A protein surface that mixes exposed hydrocarbon with negative charge poses a double problem: a partner has to cover the greasy side chains without stranding the nearby carboxylates away from water. The target here, a response regulatory domain-containing protein from Thalassospira, presented such a surface to a 92-residue minibinder.

Target sequence: MPDKESLKRIYVVEDDIDIQFIIEMALVEIGGFDVVVFPDGQSLFNTLNDNQPDLILLDVMLPDDDGPTIIKKLKSNPSYAQIPVIFATARVRDKEVETYYALGAIGVLPKPYEIEDLCDQITDMFVNA

Starting binder: MAFTEEQREEIRRRAVKVARYLAEHFPGKGVGDPLEEVVDFFEEDFYFSEESDPEEAIALFFERLDERYGEYSSRALRVLRKVFYRIIEDVR

Predicted complex (target, then binder):
Amino acid sequence: MPDKESLKRIYVVEDDIDIQFIIEMALVEIGGFDVVVFPDGQSLFNTLNDNQPDLILLDVMLPDDDGPTIIKKLKSNPSYAQIPVIFATARVRDKEVETYYALGAIGVLPKPYEIEDLCDQITDMFVNA
Amino acid sequence: MAFTEEQREEIRRRAVKVARYLAEHFPGKGVGDPLEEVVDFFEEDFYFSEESDPEEAIALFFERLDERYGEYSSRALRVLRKVFYRIIEDVR
Repeated sequence: MPDKESLKRIYVVEDDIDIQFIIEMALVEIGGFDVVVFPDGQSLFNTLNDNQPDLILLDVMLPDDDGPTIIKKLKSNPSYAQIPVIFATARVRDKEVETYYALGAIGVLPKPYEIEDLCDQITDMFVNA
Repeated sequence: MAFTEEQREEIRRRAVKVARYLAEHFPGKGVGDPLEEVVDFFEEDFYFSEESDPEEAIALFFERLDERYGEYSSRALRVLRKVFYRIIEDVR
């Protein structure tokens, strides 16, 4: 079972550079996490070959491959299939959330982020996965 | 060297975007909400300080916030301050 102490390295996929700054600073400054941010799926996959995170925070709406496409690629590769994925989305309707869990996500966070609570929310999802 | 007018406007635009993003999702405590003060600074005061270096203007503004709110400063304000310096570095 994953525990709090095993969550140290988080990869984030987010295409808006200013939102990248927000999420990175929140996770580093409040959570003390080791964070790497990627603008797209291609850059994520290029890095996964060398270093793997403890968790991926994955935006649903991305300009090239979207979040659902990226998680399918992650889960189809045995080297990456066990990496926990949390989706971030403005679209929180129940039907869509059920779809994200069916794709293998361990959690779904609404956007915009609640900066004060973000790290606790991610940690809770990671531990309860 | 000072930033160009275009660089200063880009810093302002991105800073307002970030500040409003955070302010819309942090309920204020009424008069003196620190996030609303940040939005007001970038929409009004920052524009009027065109002679100042953006980093200096931001540093002085956050010193004033720290004096006013002290230990009331949320972790969100600390994050926001660091994001503003990252925006400045990105524009430079």

All structures were computed, and every verdict on binding expressed the quality of a predicted interface, untested by experiment.

In the starting model, the binder's helices 1 and 4 and a loop lay against the target's nonpolar I19, F21, I22, M25, A26, I30, P112 and I115, and met its acidic D16, D18, E24, E29 and E116. Each round applied one or more swaps to the incumbent, the best binder up to that point.

## Round 1: I87->N

With I87->N in helix 4, the binder was predicted to bind far worse. The isoleucine had rested against the target's F21, and the variant could not be placed reliably on the target. A polar amide was probably a poor substitute for hydrocarbon beside that aromatic ring.

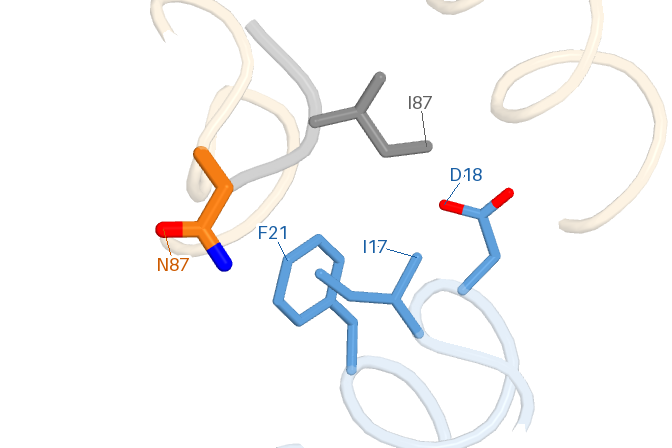
I87->N laid onto the earlier design's pose, with the old side chain in gray, the new one in orange and target residues I17, D18 and F21 in blue. Each close-up shows one of several predicted models, with close polar atoms joined by dashes; some don't hold up in repeat predictions, and the text doesn't count them.

## Round 2: R14->E

The charge reversal R14->E in helix 1 made predicted binding much worse. Arginine had lain against the target's D18 and formed a salt bridge with it. No dependable complex emerged with glutamate, plausibly because an attraction had become a repulsion.

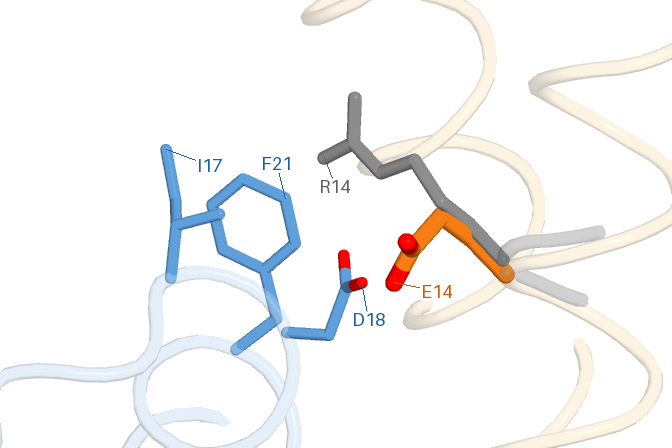
R14->E superimposed on the earlier design's pose, near target residues I17, D18 and F21.

## Round 3: R86->K

R86->K in helix 4 was predicted to bind better and became the incumbent. Arginine had touched the target's F21 and paired with its E24. Lysine gave up the salt bridge but lay against both F21 and M25, suggesting that its flexible methylene chain gained more from this nonpolar patch than the ion pair had provided.

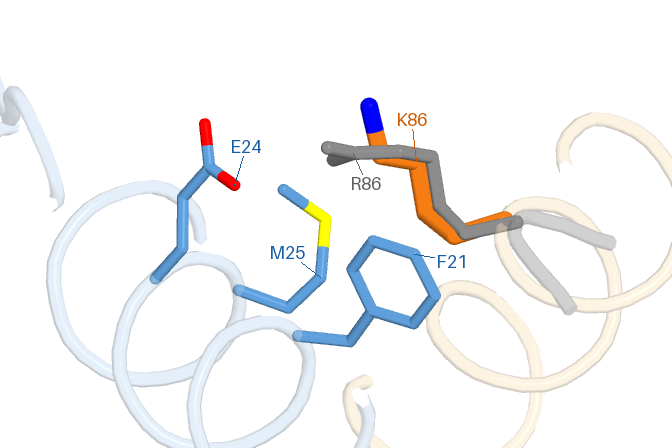
R86->K beside the target's F21, E24 and M25.

## Round 4: Y21->G

Predicted binding fell sharply with Y21->G in helix 1. The tyrosine had spanned the target's I19, I22 and P112, and without it the binder's placement was uncertain. Glycine removed the whole packing surface and may also have loosened the helix.

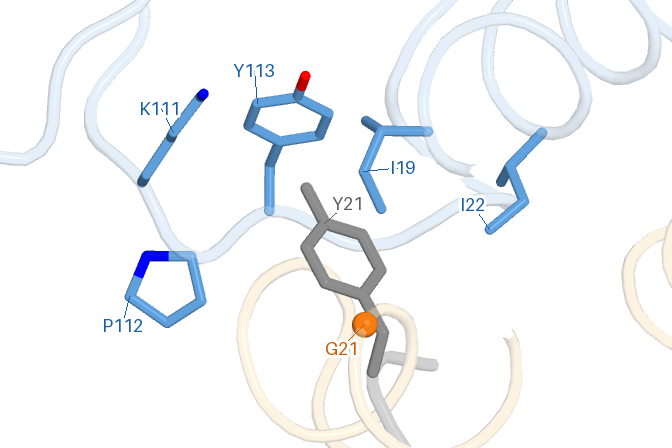
Y21->G with target residues I19, I22, K111, P112 and Y113.

## Round 5: D90->N

D90->N in helix 4 left predicted binding essentially unchanged, and the swap was not kept. Aspartate and asparagine, nearly alike in shape, both leaned on the target's F21. The charge at this position apparently mattered little.

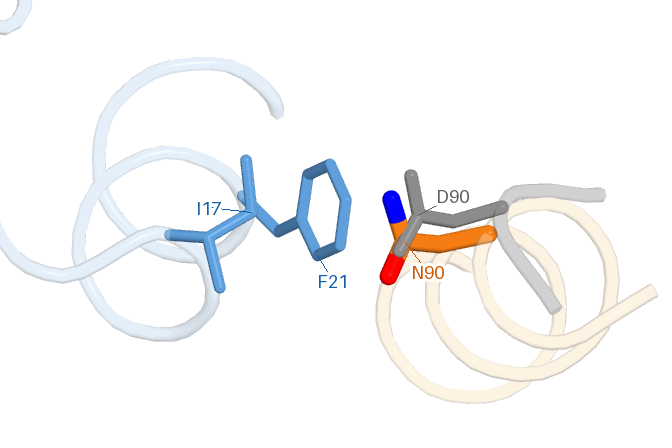
D90->N next to the target's I17 and F21.

## Round 6: R14->K/A76->G

The pair R14->K/A76->G was predicted to bind far worse. In the incumbent, R14 had bridged to the target's D18, while A76 in helix 4 had touched target I115 and made a backbone hydrogen bond to target E116. The variant yielded no trustworthy arrangement. Lysine's shorter reach or glycine's flexibility could have been responsible, but the two effects could not be separated.

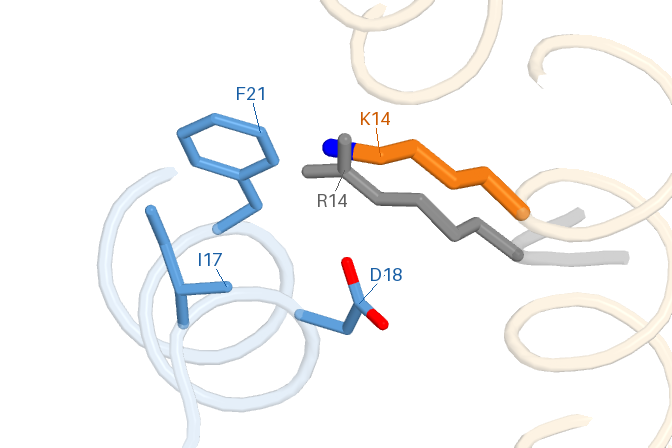
The R14->K swap, with target residues I17, D18 and F21.

## Round 7: V83->A

Trimming helix 4 with V83->A gave a design predicted to bind worse. Valine had sat among the target's F21, I22 and M25, whereas alanine reached only the first two. The missing methyl groups probably left this hydrophobic hollow underfilled.

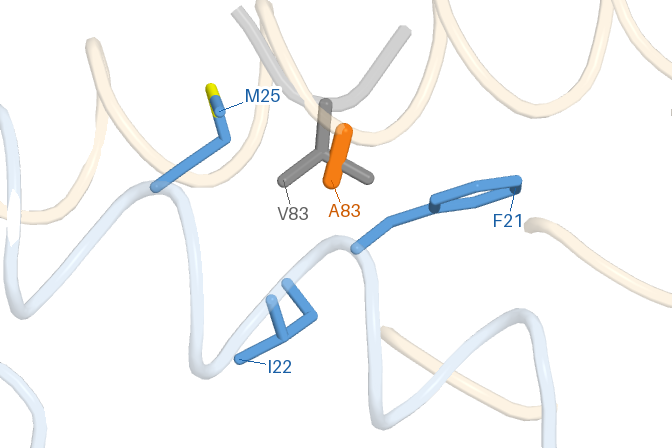
V83->A among the target's F21, I22 and M25.

## Round 8: R75->Y

R75->Y in helix 4 worsened predicted binding greatly. Arginine had touched the target's I30 and held its E116 through a salt bridge and hydrogen bonds involving backbone atoms. Tyrosine still lay against both residues but made none of those polar links. The binder's A76 also lost its hydrogen bond to E116, and its V79 lost contact with I30, so the arginine seemed to help seat its neighbours.

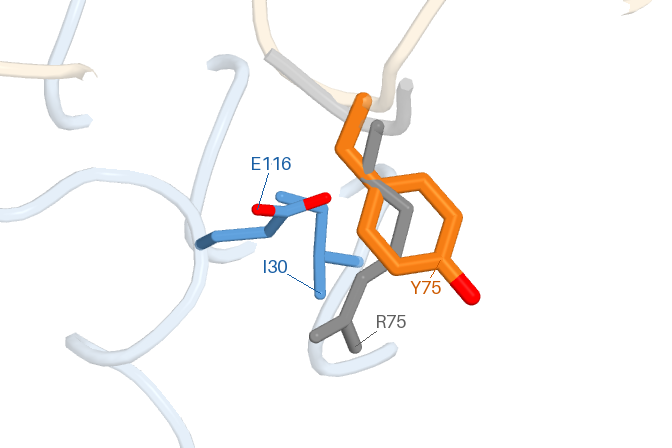
R75->Y alongside target residues I30 and E116.

## Round 9: R14->Q

The neutral replacement R14->Q was predicted to bind much worse. Glutamine could not reproduce the salt bridge to the target's D18, and the model settled on no reliable complex. Taken with round 2, this suggested that avoiding repulsion was insufficient, and that arginine's charge or reach was itself useful.

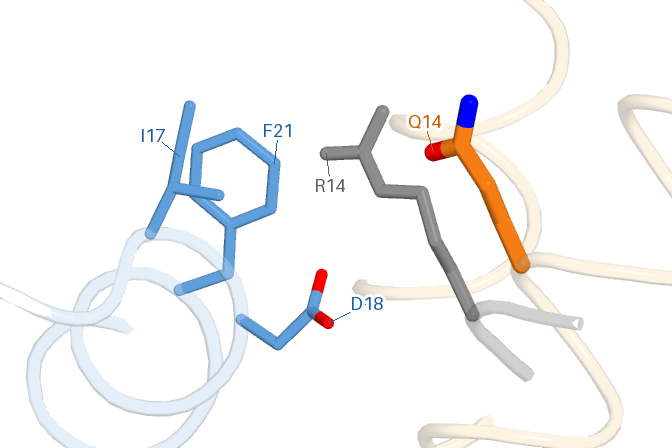
R14->Q near the target's I17, D18 and F21.

## Round 10: Y21->F/A76->K

A large loss in predicted binding followed Y21->F/A76->K. Phenylalanine kept the tyrosine's contacts with target I22 and P112 but not with I19. Lysine still touched target I115, yet lacked alanine's backbone hydrogen bond to target E116. With both helices altered, neither swap could be blamed alone.

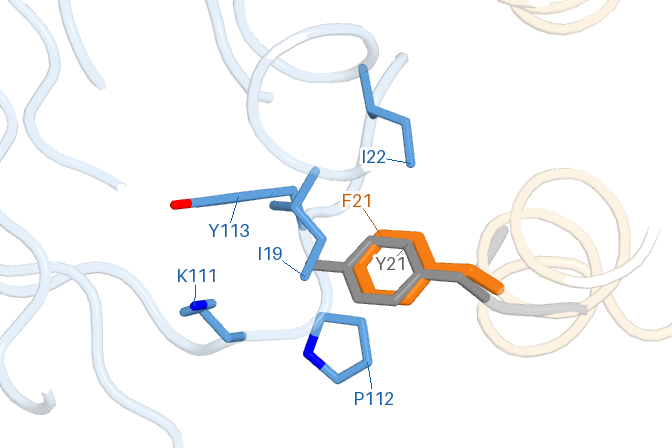
The Y21->F swap, with target residues I19, I22, K111, P112 and Y113.

## Round 11: Y21->L/A76->I

The binder carrying Y21->L/A76->I was predicted to bind worse. Leucine retained only I22 of the tyrosine's target partners, and isoleucine touched target I115 without the backbone hydrogen bond to E116. A salt bridge appeared between the binder's R78 and the target's E29, but evidently did not offset the combined losses.

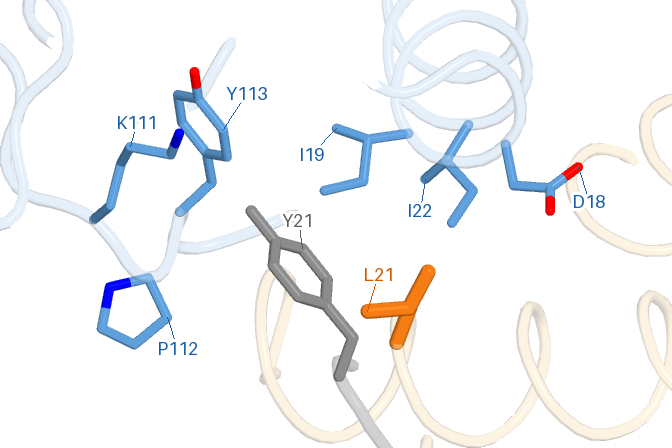
The Y21->L swap amid target residues including I19, I22 and P112.

## Round 12: V83->I

V83->I added a single carbon, and the design was predicted to bind far worse. Isoleucine met the same target residues as valine: F21, I22 and M25. Farther along helix 4, however, A76 lost its hydrogen bond to target E116, and V79 parted from target A26. The extra bulk may have shifted the helix on its seat.

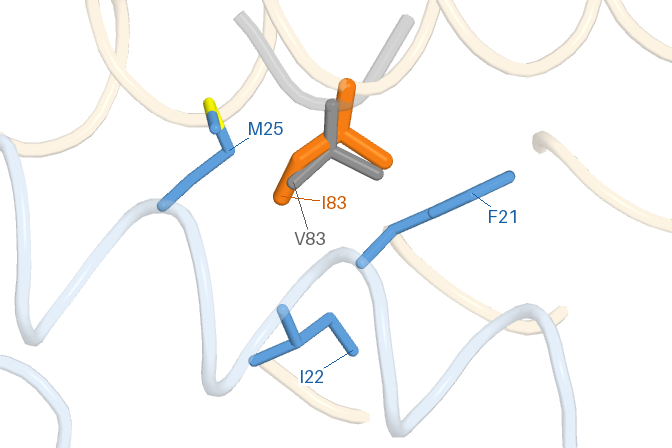
V83->I against the target's F21, I22 and M25.

## Round 13: H25->N/F26->W

The loop swaps H25->N/F26->W were predicted to bind better and joined K86 in a new incumbent. Histidine had simply rested on the target's P112, whereas asparagine hydrogen-bonded to that residue's backbone and touched target E114. Phenylalanine had contacted target E116, but tryptophan found no lasting partner on the target, and the binder's P27 and A76 now packed against E116. The loop appeared to have settled differently, though neither swap was tested alone.

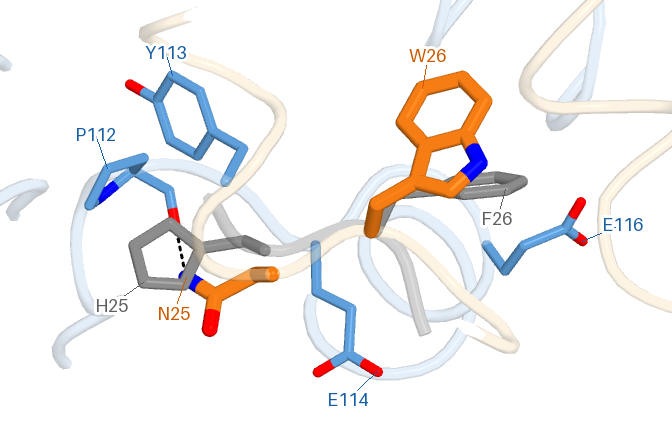
H25->N/F26->W with target residues P112, Y113, E114 and E116.

## Round 14: I87->R

I87->R was predicted to bind much worse than the new incumbent. Isoleucine had covered part of the target's F21, and no credible bound arrangement was found with arginine. As with asparagine in round 1, a polar replacement seemed unable to stand in for compact hydrocarbon, even with a charge that suited an acidic target.

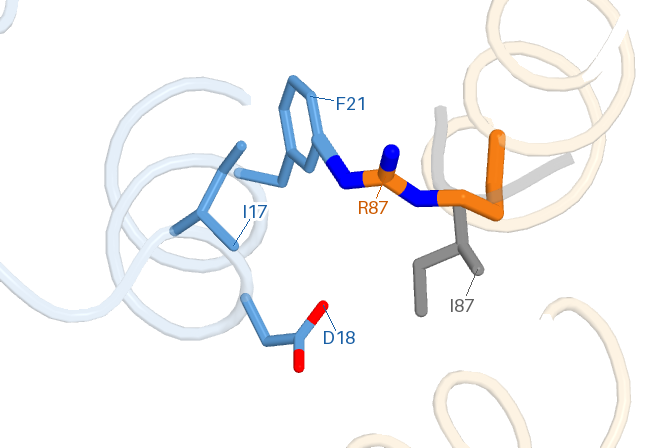
I87->R beside the target's I17, D18 and F21.

## Round 15: L35->F/V83->A

Together, L35->F/V83->A made predicted binding far worse. Position 35 in helix 2 had no persistent target contact before or after, while alanine at 83 kept target F21 but lost I22 and M25. Elsewhere, the binder's N25 lost its hydrogen bond to target P112, its L22 left target I115, and its W26 moved onto target I30 and I115. Alanine had already been unfavourable in an earlier incumbent, so the share due to L35->F remained unclear.

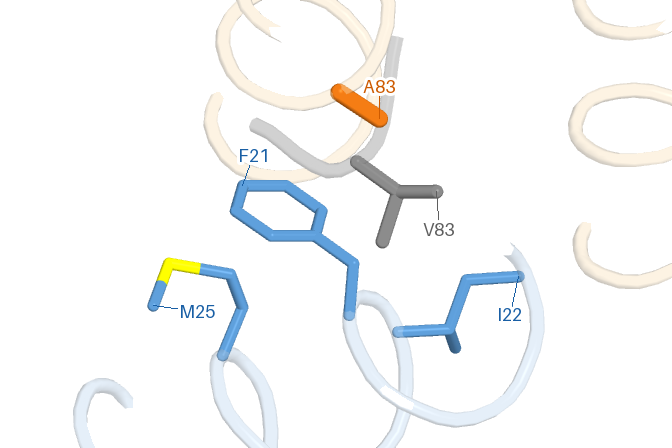
The V83->A swap, with target residues F21, I22 and M25.

## Round 16: V79->E

With V79->E in helix 4, the prediction was for worse binding. Valine had nestled among the target's M25, A26, I30 and I115. Glutamate kept only M25 of these and came close to the like-charged target E29, while the binder's N25 traded its hydrogen bond to target P112 for a backbone link to I115. Lost hydrophobic cover and charge repulsion were the likely costs.

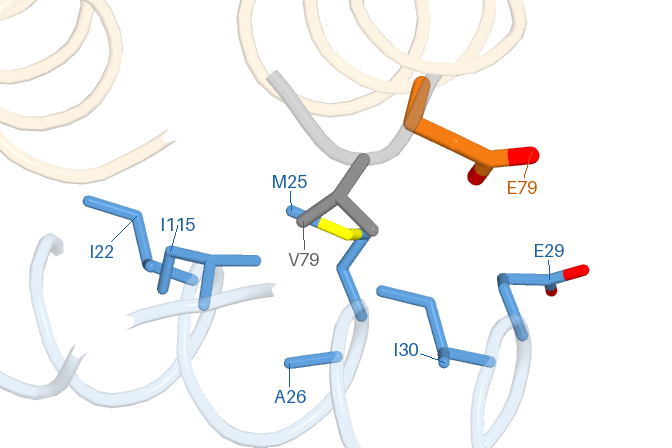
V79->E surrounded by the target's I22, M25, A26, E29, I30 and I115.

## Round 17: Y21->R

Y21->R produced a design predicted to bind far worse. Arginine formed a salt bridge with the target's D16 and still touched I19, but abandoned I22 and P112. The bridge between binder K82 and target E29 also disappeared. A new ion pair apparently could not replace the ring's broad packing.

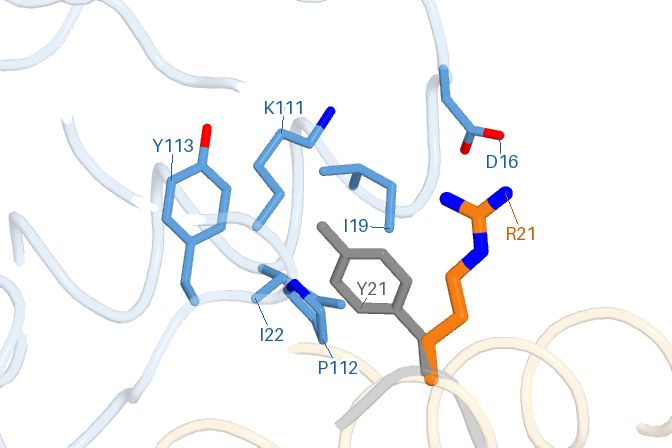
Y21->R with target residues including D16, I19, I22 and P112.

## Round 18: Y21->D

The acidic swap Y21->D was predicted to bind worse. Aspartate kept only the contact with target P112. The binder's K17 lost its salt bridges to target D16 and D18, perhaps disturbed by the added negative charge, and its L22 drew away from target I22. The contacts did not explain why this cost less than arginine had.

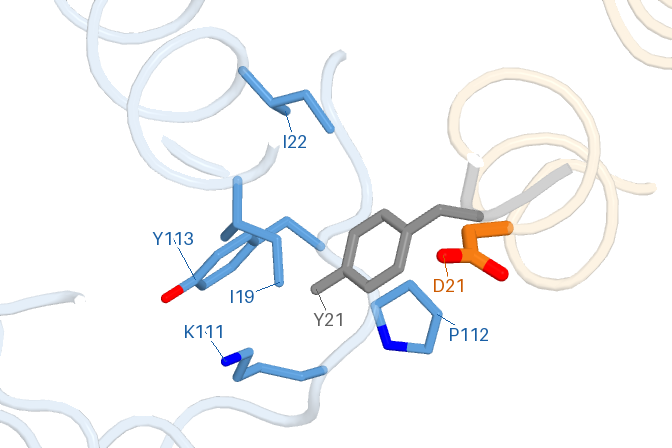
Y21->D near the target's I19, I22, K111, P112 and Y113.

## Round 19: V83->W

Predicted binding dropped steeply with V83->W. Tryptophan touched the target's F21 and hydrogen-bonded to its D18, but lost valine's contacts with I22 and M25. The binder's L22 also left target I115, and its N25 no longer bonded to the backbone of target P112. The indole was probably too large for the hollow and displaced the surrounding interface.

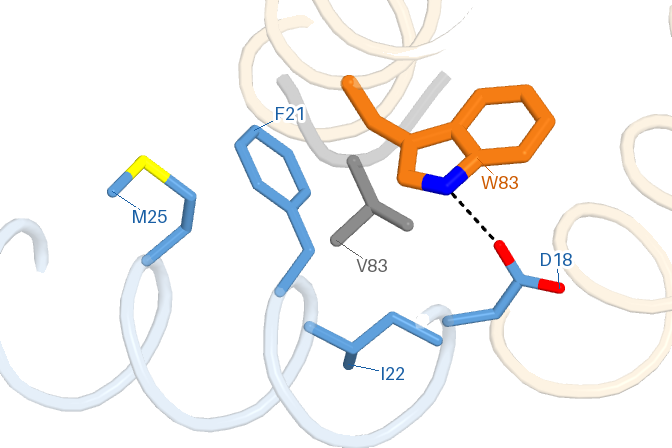
V83->W with target residues D18, F21, I22 and M25.

## The resulting binder

The best design overall was the incumbent from round 13, which carried R86->K/H25->N/F26->W. It was predicted to bind far better than the starting binder, and its interface was modelled with confidence.

Final binder: MAFTEEQREEIRRRAVKVARYLAENWPGKGVGDPLEEVVDFFEEDFYFSEESDPEEAIALFFERLDERYGEYSSRALRVLRKVFYKIIEDVR

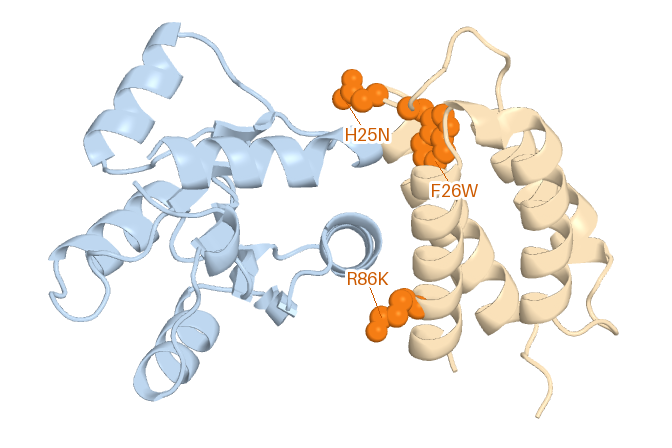
The whole final complex, with the target in pale blue, the binder in pale orange and the side chains changed by R86->K/H25->N/F26->W as orange spheres.

The predictions favored a closely fitted nonpolar centre. On binder helix 4, this meant valine at 79 against the target's M25, A26, I30 and I115, valine at 83 among its F21, I22 and M25, and isoleucine at 87 on F21. Position 83 accepted none of the smaller or larger residues tried. On helix 1, tyrosine at 21 was preferred for spanning target I19, I22 and P112, although phenylalanine and leucine were tested only alongside a second swap.

Around that centre, the favored design met the target's acids with basic side chains: R14 and K17 at target D18, K17 also at D16, R75 at target E116, and R78 and K82 at target E29. Of these, only positions 14 and 75 were varied, and both did best with arginine. The predictions also favored lysine at 86, the loop pair N25 and W26, and designs retaining alanine at 76 with its backbone hydrogen bond to target E116. Position 90 accepted acid or amide alike.

The changes to avoid, by these predictions, were polar replacements at binder positions 79 and 87, a change of size at 83, loss of the tyrosine at 21 or the arginines at 14 and 75, and acids facing the target's D18 or E29. A new salt bridge or hydrogen bond did not rescue any design that gave up central packing.